The target was a DUF3090 family protein from Actinomycetota.

Target sequence: MSELEVTPEIFTADYVGSPGERAFYVQVRGSFGTHSYEIEKQQVRALADKLRELLVMVDSGDTVLEAEAARDPALALESPVEPDWRVGTIGLAYDEDTDTIMVLLQPPDVEDPSLDEPATPLEQEPVGSEETELHRLHLRRDQVRAFVLHATSIVSEGRPTCQLCGLPMDPGGHVCPANNGHRKPT

Starting binder: QSSKEVVEEAIEKGKGAFVKALMETYKDWTLRAIFVPKSFTVKEIMKKAREEAKKVTKNEELRKAMKVKILLPGPEYKSGYLSVFIFIPKESN

Structure prediction before any mutation:
């Protein structure tokens, strides 16, 4: 099992590339060096949204809901971006004892054809878990706040393209030219 | 869905070190696992977690000590749900 457990100085997300070809990354930096992870736009959006909700719940004085999302130059990706792996499952937790938000990253699991197998026997401990990466990020509330504002701006810039017309889609939808000539649904 | 079904699905489909690490860290705790829609806020998730903890124990101090882990599935899992793992300390005798 290859594990990393760090308290980053910088926790960020961004993309490189042109519209329609953007590659998104999460990056952490600190005394341990730099780790980058390839991630999808929708995963960054989900992460930022859940971290915002967690912040508001654990810190009633936090003003993240009142702050305007914008790029933060201090959170620019360190180049070149060399990802460790692609992000699969993301875990989130709040540790009241240390007042830290924990973000846990793991790559996608290897495909397993025995998906219909019953639950793992508790009498014997599994031996094969050592090949899976697990990275644990311990974050202060101010780091998470900065990430949320920056990442929310970033995902708004990379709006998805409509599958019907090829134009960018706003989060609230768009007036699709491909619907021209169709009756409006009621 | 029961906690057993949620845990089994996470193990069968996820097979991730994350699920295994959680189960080892909290092996002496009572586990409740649930699915919630991706649209649930953290506040709604915590409300659900408190409801599940009440099914485990009437001891309010144990319920307040629960640890909640929210799992955002990767894109390889085409799911409209999040997994929530709720660990509640056991009663001491």
């Amino acid at each position: 099992m290859s594990e990393l457990e760090v308290t980053p100085e910088i926790f960020t997300a961004d993309y490189v590339g042109s519209p329609g070809e953007r590659a998104f990354y999460v990056q952490v930096r600190g005394s341990f060096g730099t780790h980058s992870y390839e991630i999808e736009k929708q995963q960054v959006r989900a992460l930022a949204d859940k971290l915002r909700e967690l912040l508001v719940m654990v810190d009633s004085g936090d003003t993240v809901l009142e702050a305007e999302a914008a790029r933060d130059p201090a959170l620019a990706l360190e180049s070149p971006v060399e990802p460790d792996w692609r992000v699969g499952t993301i875990g989130l937790a709040y540790d009241e004892d240390t007042d830290t938000i924990m973000v846990l990253l793991q790559p996608p699991d290897v495909e397993d054809p025995s998906l219909d197998e019953p639950a793992t026997p508790l009498e014997q401990e599994p031996v094969g878990s050592e090949e899976t990466e697990l990275h644990r990020l311990h974050l202060r509330r101010d780091q998470v706040r900065a990430f949320v504002l920056h990442a929310t701006s970033i995902v708004s810039e990379g709006r998805p393209t409509c599958q019907l017309c090829g134009l960018p889609m706003d989060p609230g939808g768009h007036v699709c030219p491909a619907n021209n000539g169709h009756r409006k649904p009621t | 869905q029961s906690s057993k079904e949620v845990v089994e699905e996470a193990i069968e489909k996820g097979k991730g070190a994350f699920v295994k690490a959680l189960m080892e860290t909290y092996k002496d705790w009572t586990l409740r696992a649930i699915f919630v829609p991706k649209s649930f806020t953290v506040k709604e998730i915590m409300k659900k977690a408190r409801e599940e903890a009440k099914k485990v124990t009437k001891n309010e101090e144990l319920r307040k000590a629960m640890k909640v882990k929210i799992l955002l599935p990767g894109p390889e899992y085409k799911s409209g749900y999040l997994s929530v793992f709720i660990f509640i300390p056991k009663e001491s005798n």

All structures and binding changes described here were computed by a model, not measured.

The first step combined Val7Leu and Lys69Phe in the binder and was predicted to improve binding. Position 7, in the first helix, made no lasting target contact before or after. On the second strand, Phe69 kept the lysine's contact with target Ala93 and also reached Leu104. An aromatic ring plausibly suited this nonpolar patch, although neither edit was tested alone. The variant became the incumbent, the best design so far and the basis for further edits.

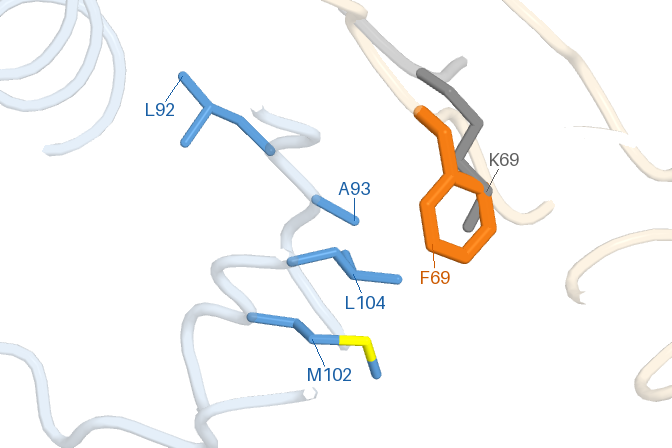
Lys69Phe, with the old side chain gray, the new one orange, and target Leu92, Ala93, Met102 and Leu104 blue. Only one of the repeated predictions is pictured each time, with dashes for its possible hydrogen bonds; only those that persist from model to model count as bonds in the text.

Ala17Asn, in the second helix, left predicted binding about the same. The alanine had rested against target Thr132; the asparagine added hydrogen bonds to that residue and to the backbone of Val127 and Gly128. These may only have repaid the cost of removing water from the amide. The incumbent stayed.

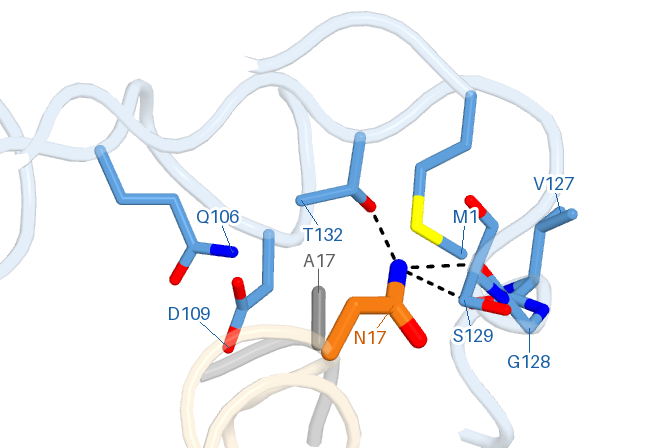
Ala17Asn with target Val127, Gly128 and Thr132.

Lys38Ile made little difference to the modelled interface and was not kept. The binder shifted, bringing its Leu72 against target Leu47, but either residue at loop position 38 only grazed target Lys50.

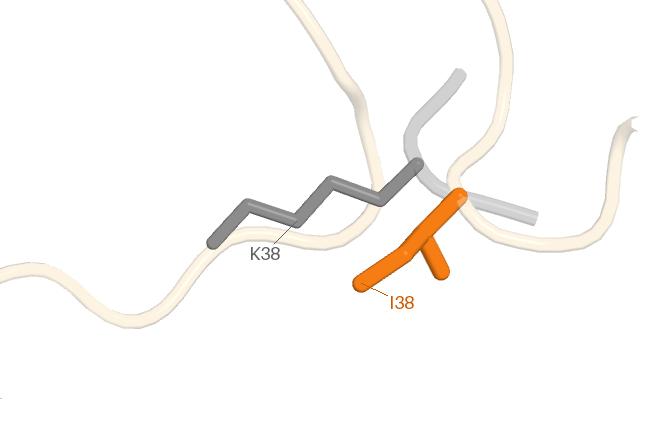
Lys38Ile, with no target residue near enough to be drawn.

The next step paired Phe18Tyr with Phe40Met, and predicted binding held level. In the second helix, Tyr18 retained the ring's contacts and added a hydrogen bond to the backbone of target Gly91. Loop residue 40 bonded to target Lys50 through its backbone, which methionine could do equally well. Neither edit was carried forward.

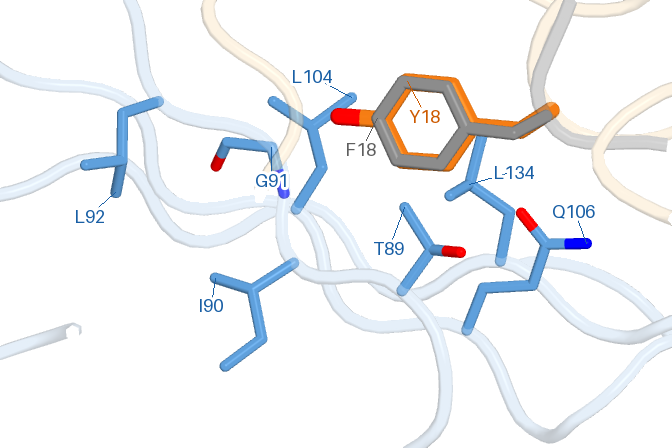
Phe18Tyr among target Thr89, Gly91, Leu104, Gln106 and Leu134.

With Ile70Asp and Glu76Asp, the modelled interface deteriorated sharply, and both were rejected. Asp70 preserved the second strand's backbone hydrogen bond to target Leu92 and formed a salt bridge with Lys50, while binder loop residue 76 lost a marginal contact with target Arg86. Aspartate is poorly suited to strands and costly to bury, which may have outweighed the salt bridge, but the two edits were not separated.

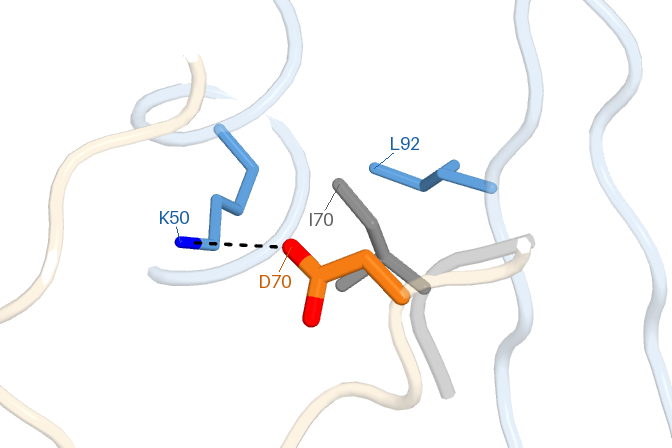
Ile70Asp beside target Lys50 and Leu92.

Glu12Asp and Ala21Met together had no clear effect on predicted binding, so the incumbent stood. Position 12, in the first helix, had no stable target partner. In the second helix, Met21 settled against target Leu134, which alanine had only brushed, but binder Thr25 lost its hydrogen bond to target Arg136.

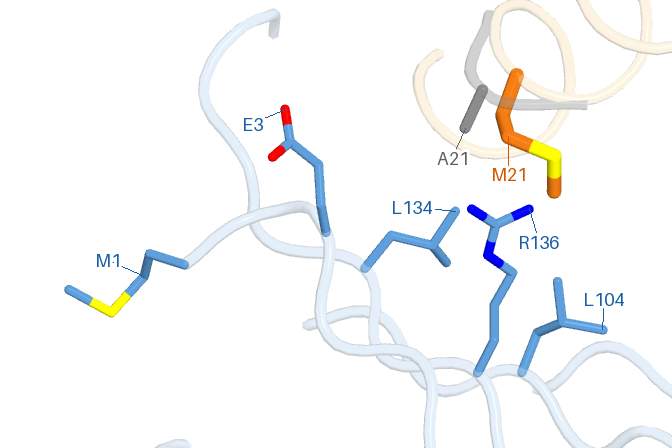
Ala21Met with target Glu3, Leu134 and Arg136.

Leu22Lys, also in the second helix, was predicted to leave binding much as it was. A faint contact with target Leu104 gave way to a positive charge near target Arg136, and binder Phe18 lost part of its packing. The contacts do not explain why this cost so little. Leucine was retained.

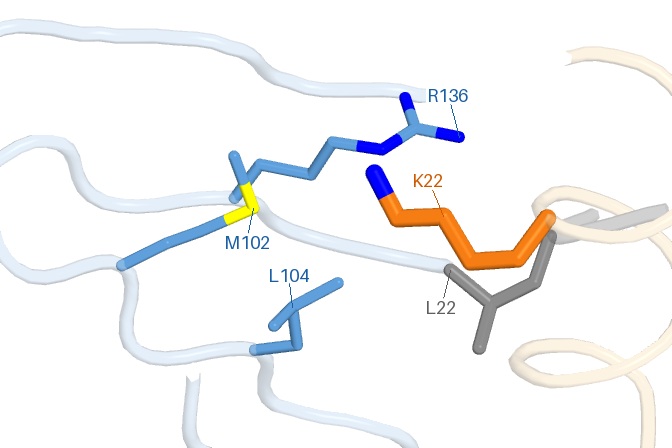
Leu22Lys near target Met102, Leu104 and Arg136.

Val42Met, in the third helix, was predicted to impair binding and was discarded. Valine had fitted against Glu53, Leu54 and Met57 on a target helix. Methionine touched target Lys50 but gave up Met57, suggesting that a compact, branched side chain matched this surface better than a long, flexible one.

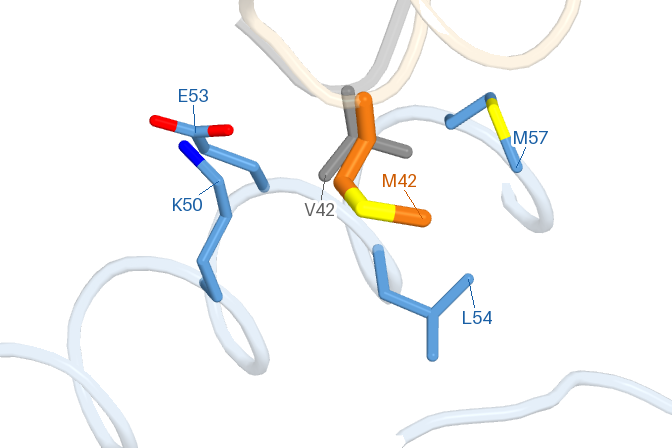
Val42Met with target Lys50, Glu53, Leu54 and Met57.

After Pro73Asn, the modelled interface was neither better nor worse. Both loop residues merely skimmed target Gly88, and a new contact between binder Lys15 and target Thr89 brought no evident benefit. The incumbent remained.

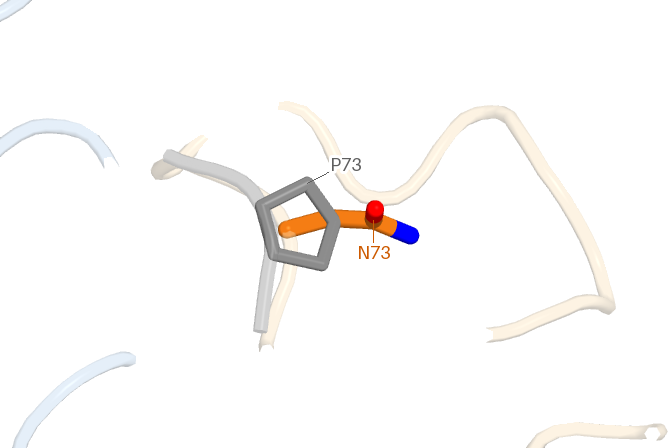
Pro73Asn, with no target residue within drawing distance.

Phe18Ile was predicted to improve binding. Isoleucine kept the contacts with target Thr89, Leu104 and Gln106, exchanged Gly91 and Leu134 for Ile90, and made a backbone hydrogen bond to Gln106. Elsewhere, binder Ala17, Leu72 and Glu76 gained packing, while Thr25, Lys67 and Leu71 lost interactions. The smaller side chain may have let the binder seat more comfortably on the target's strands. This variant became the incumbent.

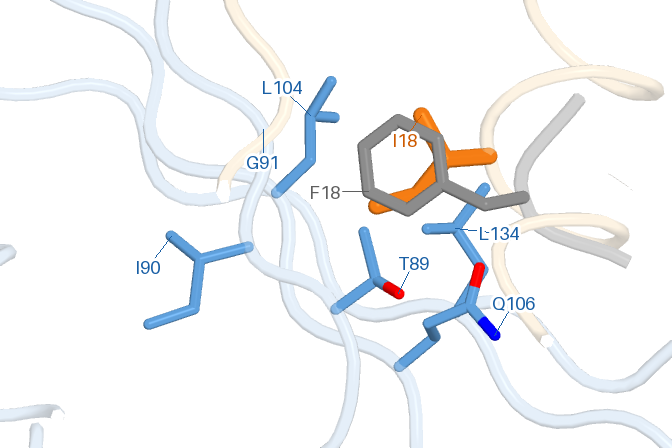
Phe18Ile among target Thr89, Ile90, Leu104 and Gln106.

Ile70Phe produced no appreciable change in predicted binding and was set aside. The ring added packing against target Lys50 and Leu92, and the backbone bond to Leu92 persisted. Strand pairing apparently mattered more here than extra nonpolar bulk.

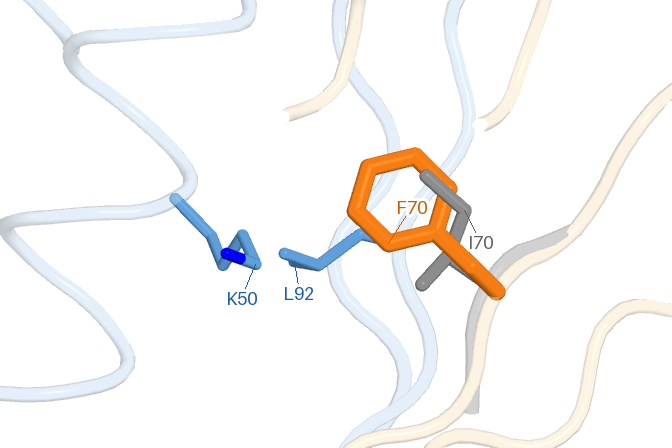
Ile70Phe beside target Lys50 and Leu92.

With Gly14Asn, the modelled interface improved, and the edit joined the incumbent. This loop position lost its backbone hydrogen bond to target Gln106, and the asparagine only brushed Asp109. However, the backbone of binder Gly16 now bonded to target Asp109, and binder Leu71 and Leu72 gained contacts with target Thr89 and Lys50, respectively. The benefit was probably indirect, perhaps through a change in loop shape.

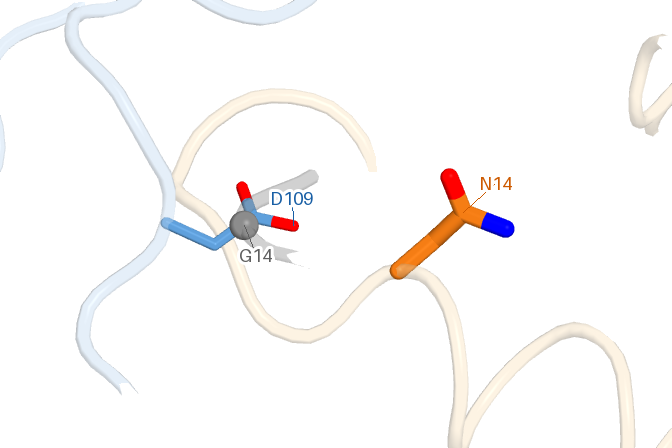
Gly14Asn near target Asp109, with the old binder laid onto the new pose.

Ala17Asn combined with Leu71Gly was predicted to impair binding severely, and the pair was dropped. Residue 17 lost its contact with target Leu134, residue 71 no longer lay against target Thr89, and binder Leu72 parted from target Lys50. Because Ala17Asn alone had been neutral in an earlier incumbent, suspicion fell mainly on the glycine, whose flexibility could have loosened the second strand.

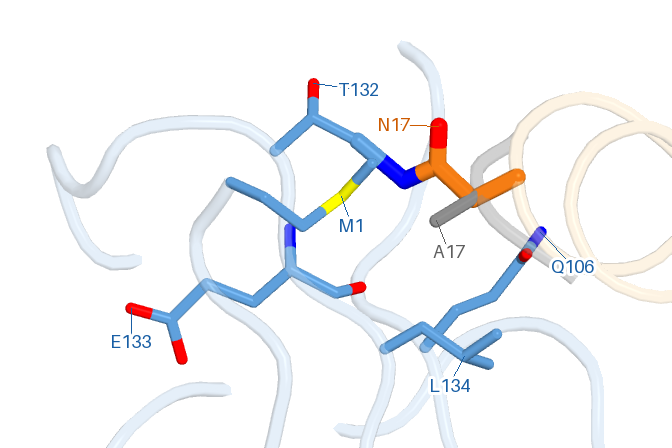
Ala17Asn with target Gln106, Thr132 and Leu134.

Lys38Ser with Glu76Asp left predicted binding essentially unchanged, and neither was adopted. Ser38 maintained a backbone hydrogen bond to target Lys50. Asp76 traded contact with target Pro108 for a salt bridge to Arg86, but also sat near the like charge of Asp112, and binder Gly16 and Tyr77 lost their bonds to target Asp109. This tolerance of Asp76 pointed to Ile70Asp as the likelier cause of the large loss when those two were paired.

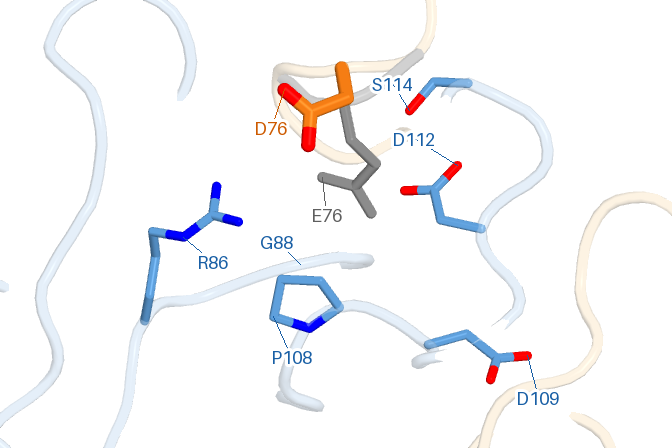
Glu76Asp with target Arg86, Pro108, Asp109 and Asp112.

Lys38Pro was neutral for the modelled interface, leaving the incumbent in place. Even proline preserved the backbone bond to target Lys50. Together with the isoleucine and serine variants, this suggested that the side chain at position 38 contributed little.

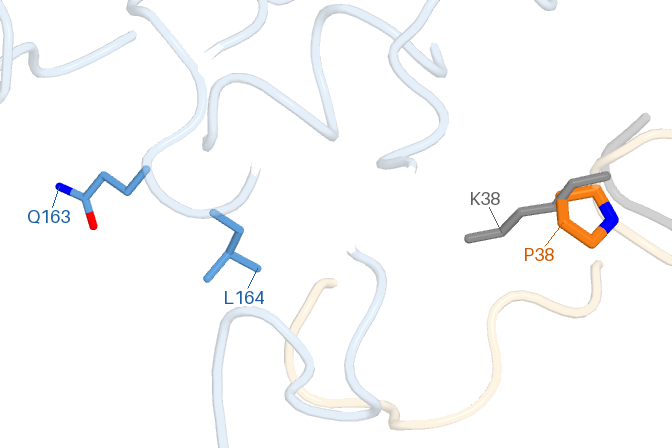
Lys38Pro near target Gln163 and Leu164.

The modelled interface deteriorated with Gly16His, so glycine stayed. Histidine leaned against target Thr89 and Gln106, but the loop's backbone bond to Asp109 disappeared, as did the contacts of binder Ala17 with target Thr132 and binder Leu71 with target Thr89. The bulky ring may have displaced its neighbours.

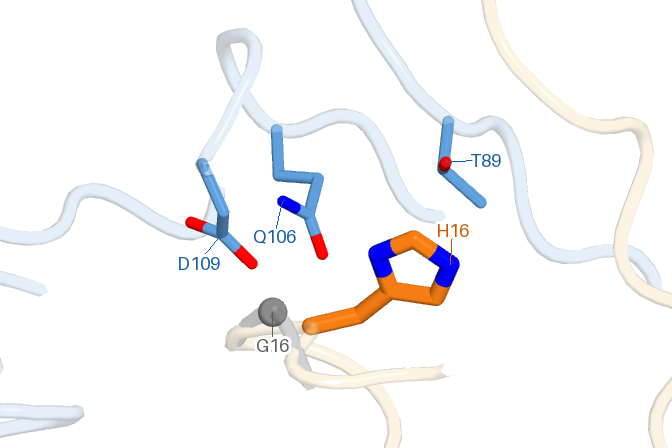
Gly16His with target Thr89, Gln106 and Asp109.

Two loop edits, Lys15Glu and Gly74Pro, were together predicted to impair binding and were not retained. Where the old residues had made only glancing contacts, both new ones pressed on target Thr89, and Pro74 also met Gly88. Meanwhile, binder Leu71 left target Thr89, and binder Lys38 and Tyr77 lost hydrogen bonds. Crowding or loop strain was possible, but neither edit could be singled out.

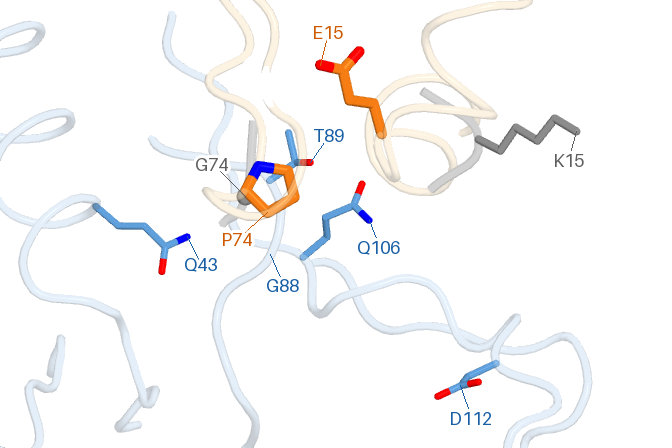
Gly74Pro and Lys15Glu with target Gln43, Gly88, Thr89, Gln106 and Asp112.

Leu72Val with Tyr81Met scarcely altered predicted binding, and the incumbent was kept. Valine gave up the leucine's packing against target Ala46, Lys50, Ile90 and Leu92 but preserved the backbone hydrogen bond to Ile90. Binder position 81, on the third strand, had no lasting target contact in either form. The contacts do not fully explain why so much packing could be spared.

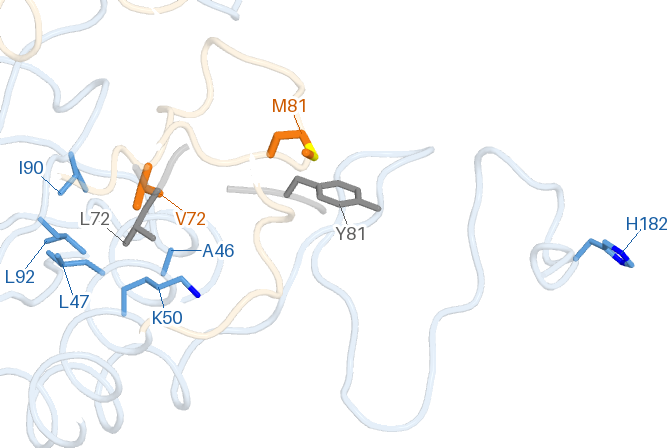
Leu72Val and Tyr81Met with target Ala46, Leu47, Lys50, Ile90, Leu92 and His182.

The best design overall carried Val7Leu, Gly14Asn, Phe18Ile and Lys69Phe. Its interface was modelled with confidence, and it was predicted to bind far better than the starting binder.

Final binder: QSSKEVLEEAIEKNKGAIVKALMETYKDWTLRAIFVPKSFTVKEIMKKAREEAKKVTKNEELRKAMKVFILLPGPEYKSGYLSVFIFIPKESN

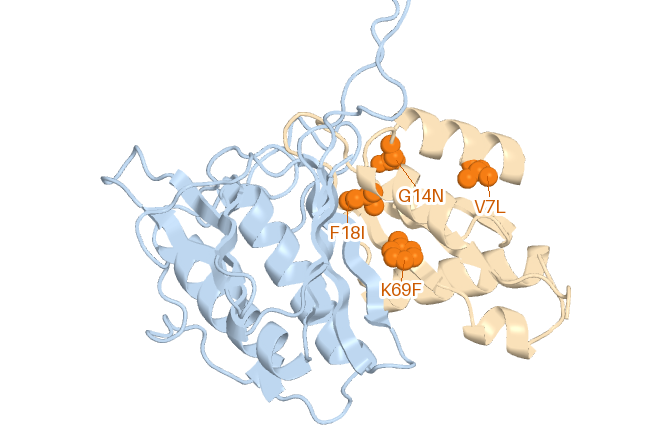
The final complex, with the target pale blue, the binder pale orange and the side chains that differ from the start as orange spheres.

Against this target, the predictions favored a binder strand paired through the backbone of positions 70 and 72 with target Leu92 and Ile90. Nonpolar side chains suited that strand: isoleucine or phenylalanine at 70, leucine at 71, leucine or valine at 72, and probably phenylalanine at 69, facing target Ala93 and Leu104. The binder's helices did best with compact, branched residues, Ile18 against the target's strands and Val42 against its helix. In the loop before the second helix, the predictions preferred Asn14 and Gly16, whereas positions 38 and 40, which bonded through their backbones, tolerated other side chains.

The predictions disfavored histidine at binder position 16, methionine at 42 and the combination of Glu15 with Pro74. The largest losses came in paired edits that put aspartate at 70 or glycine at 71, and added hydrogen bonds or salt bridges did not by themselves ensure better predicted binding.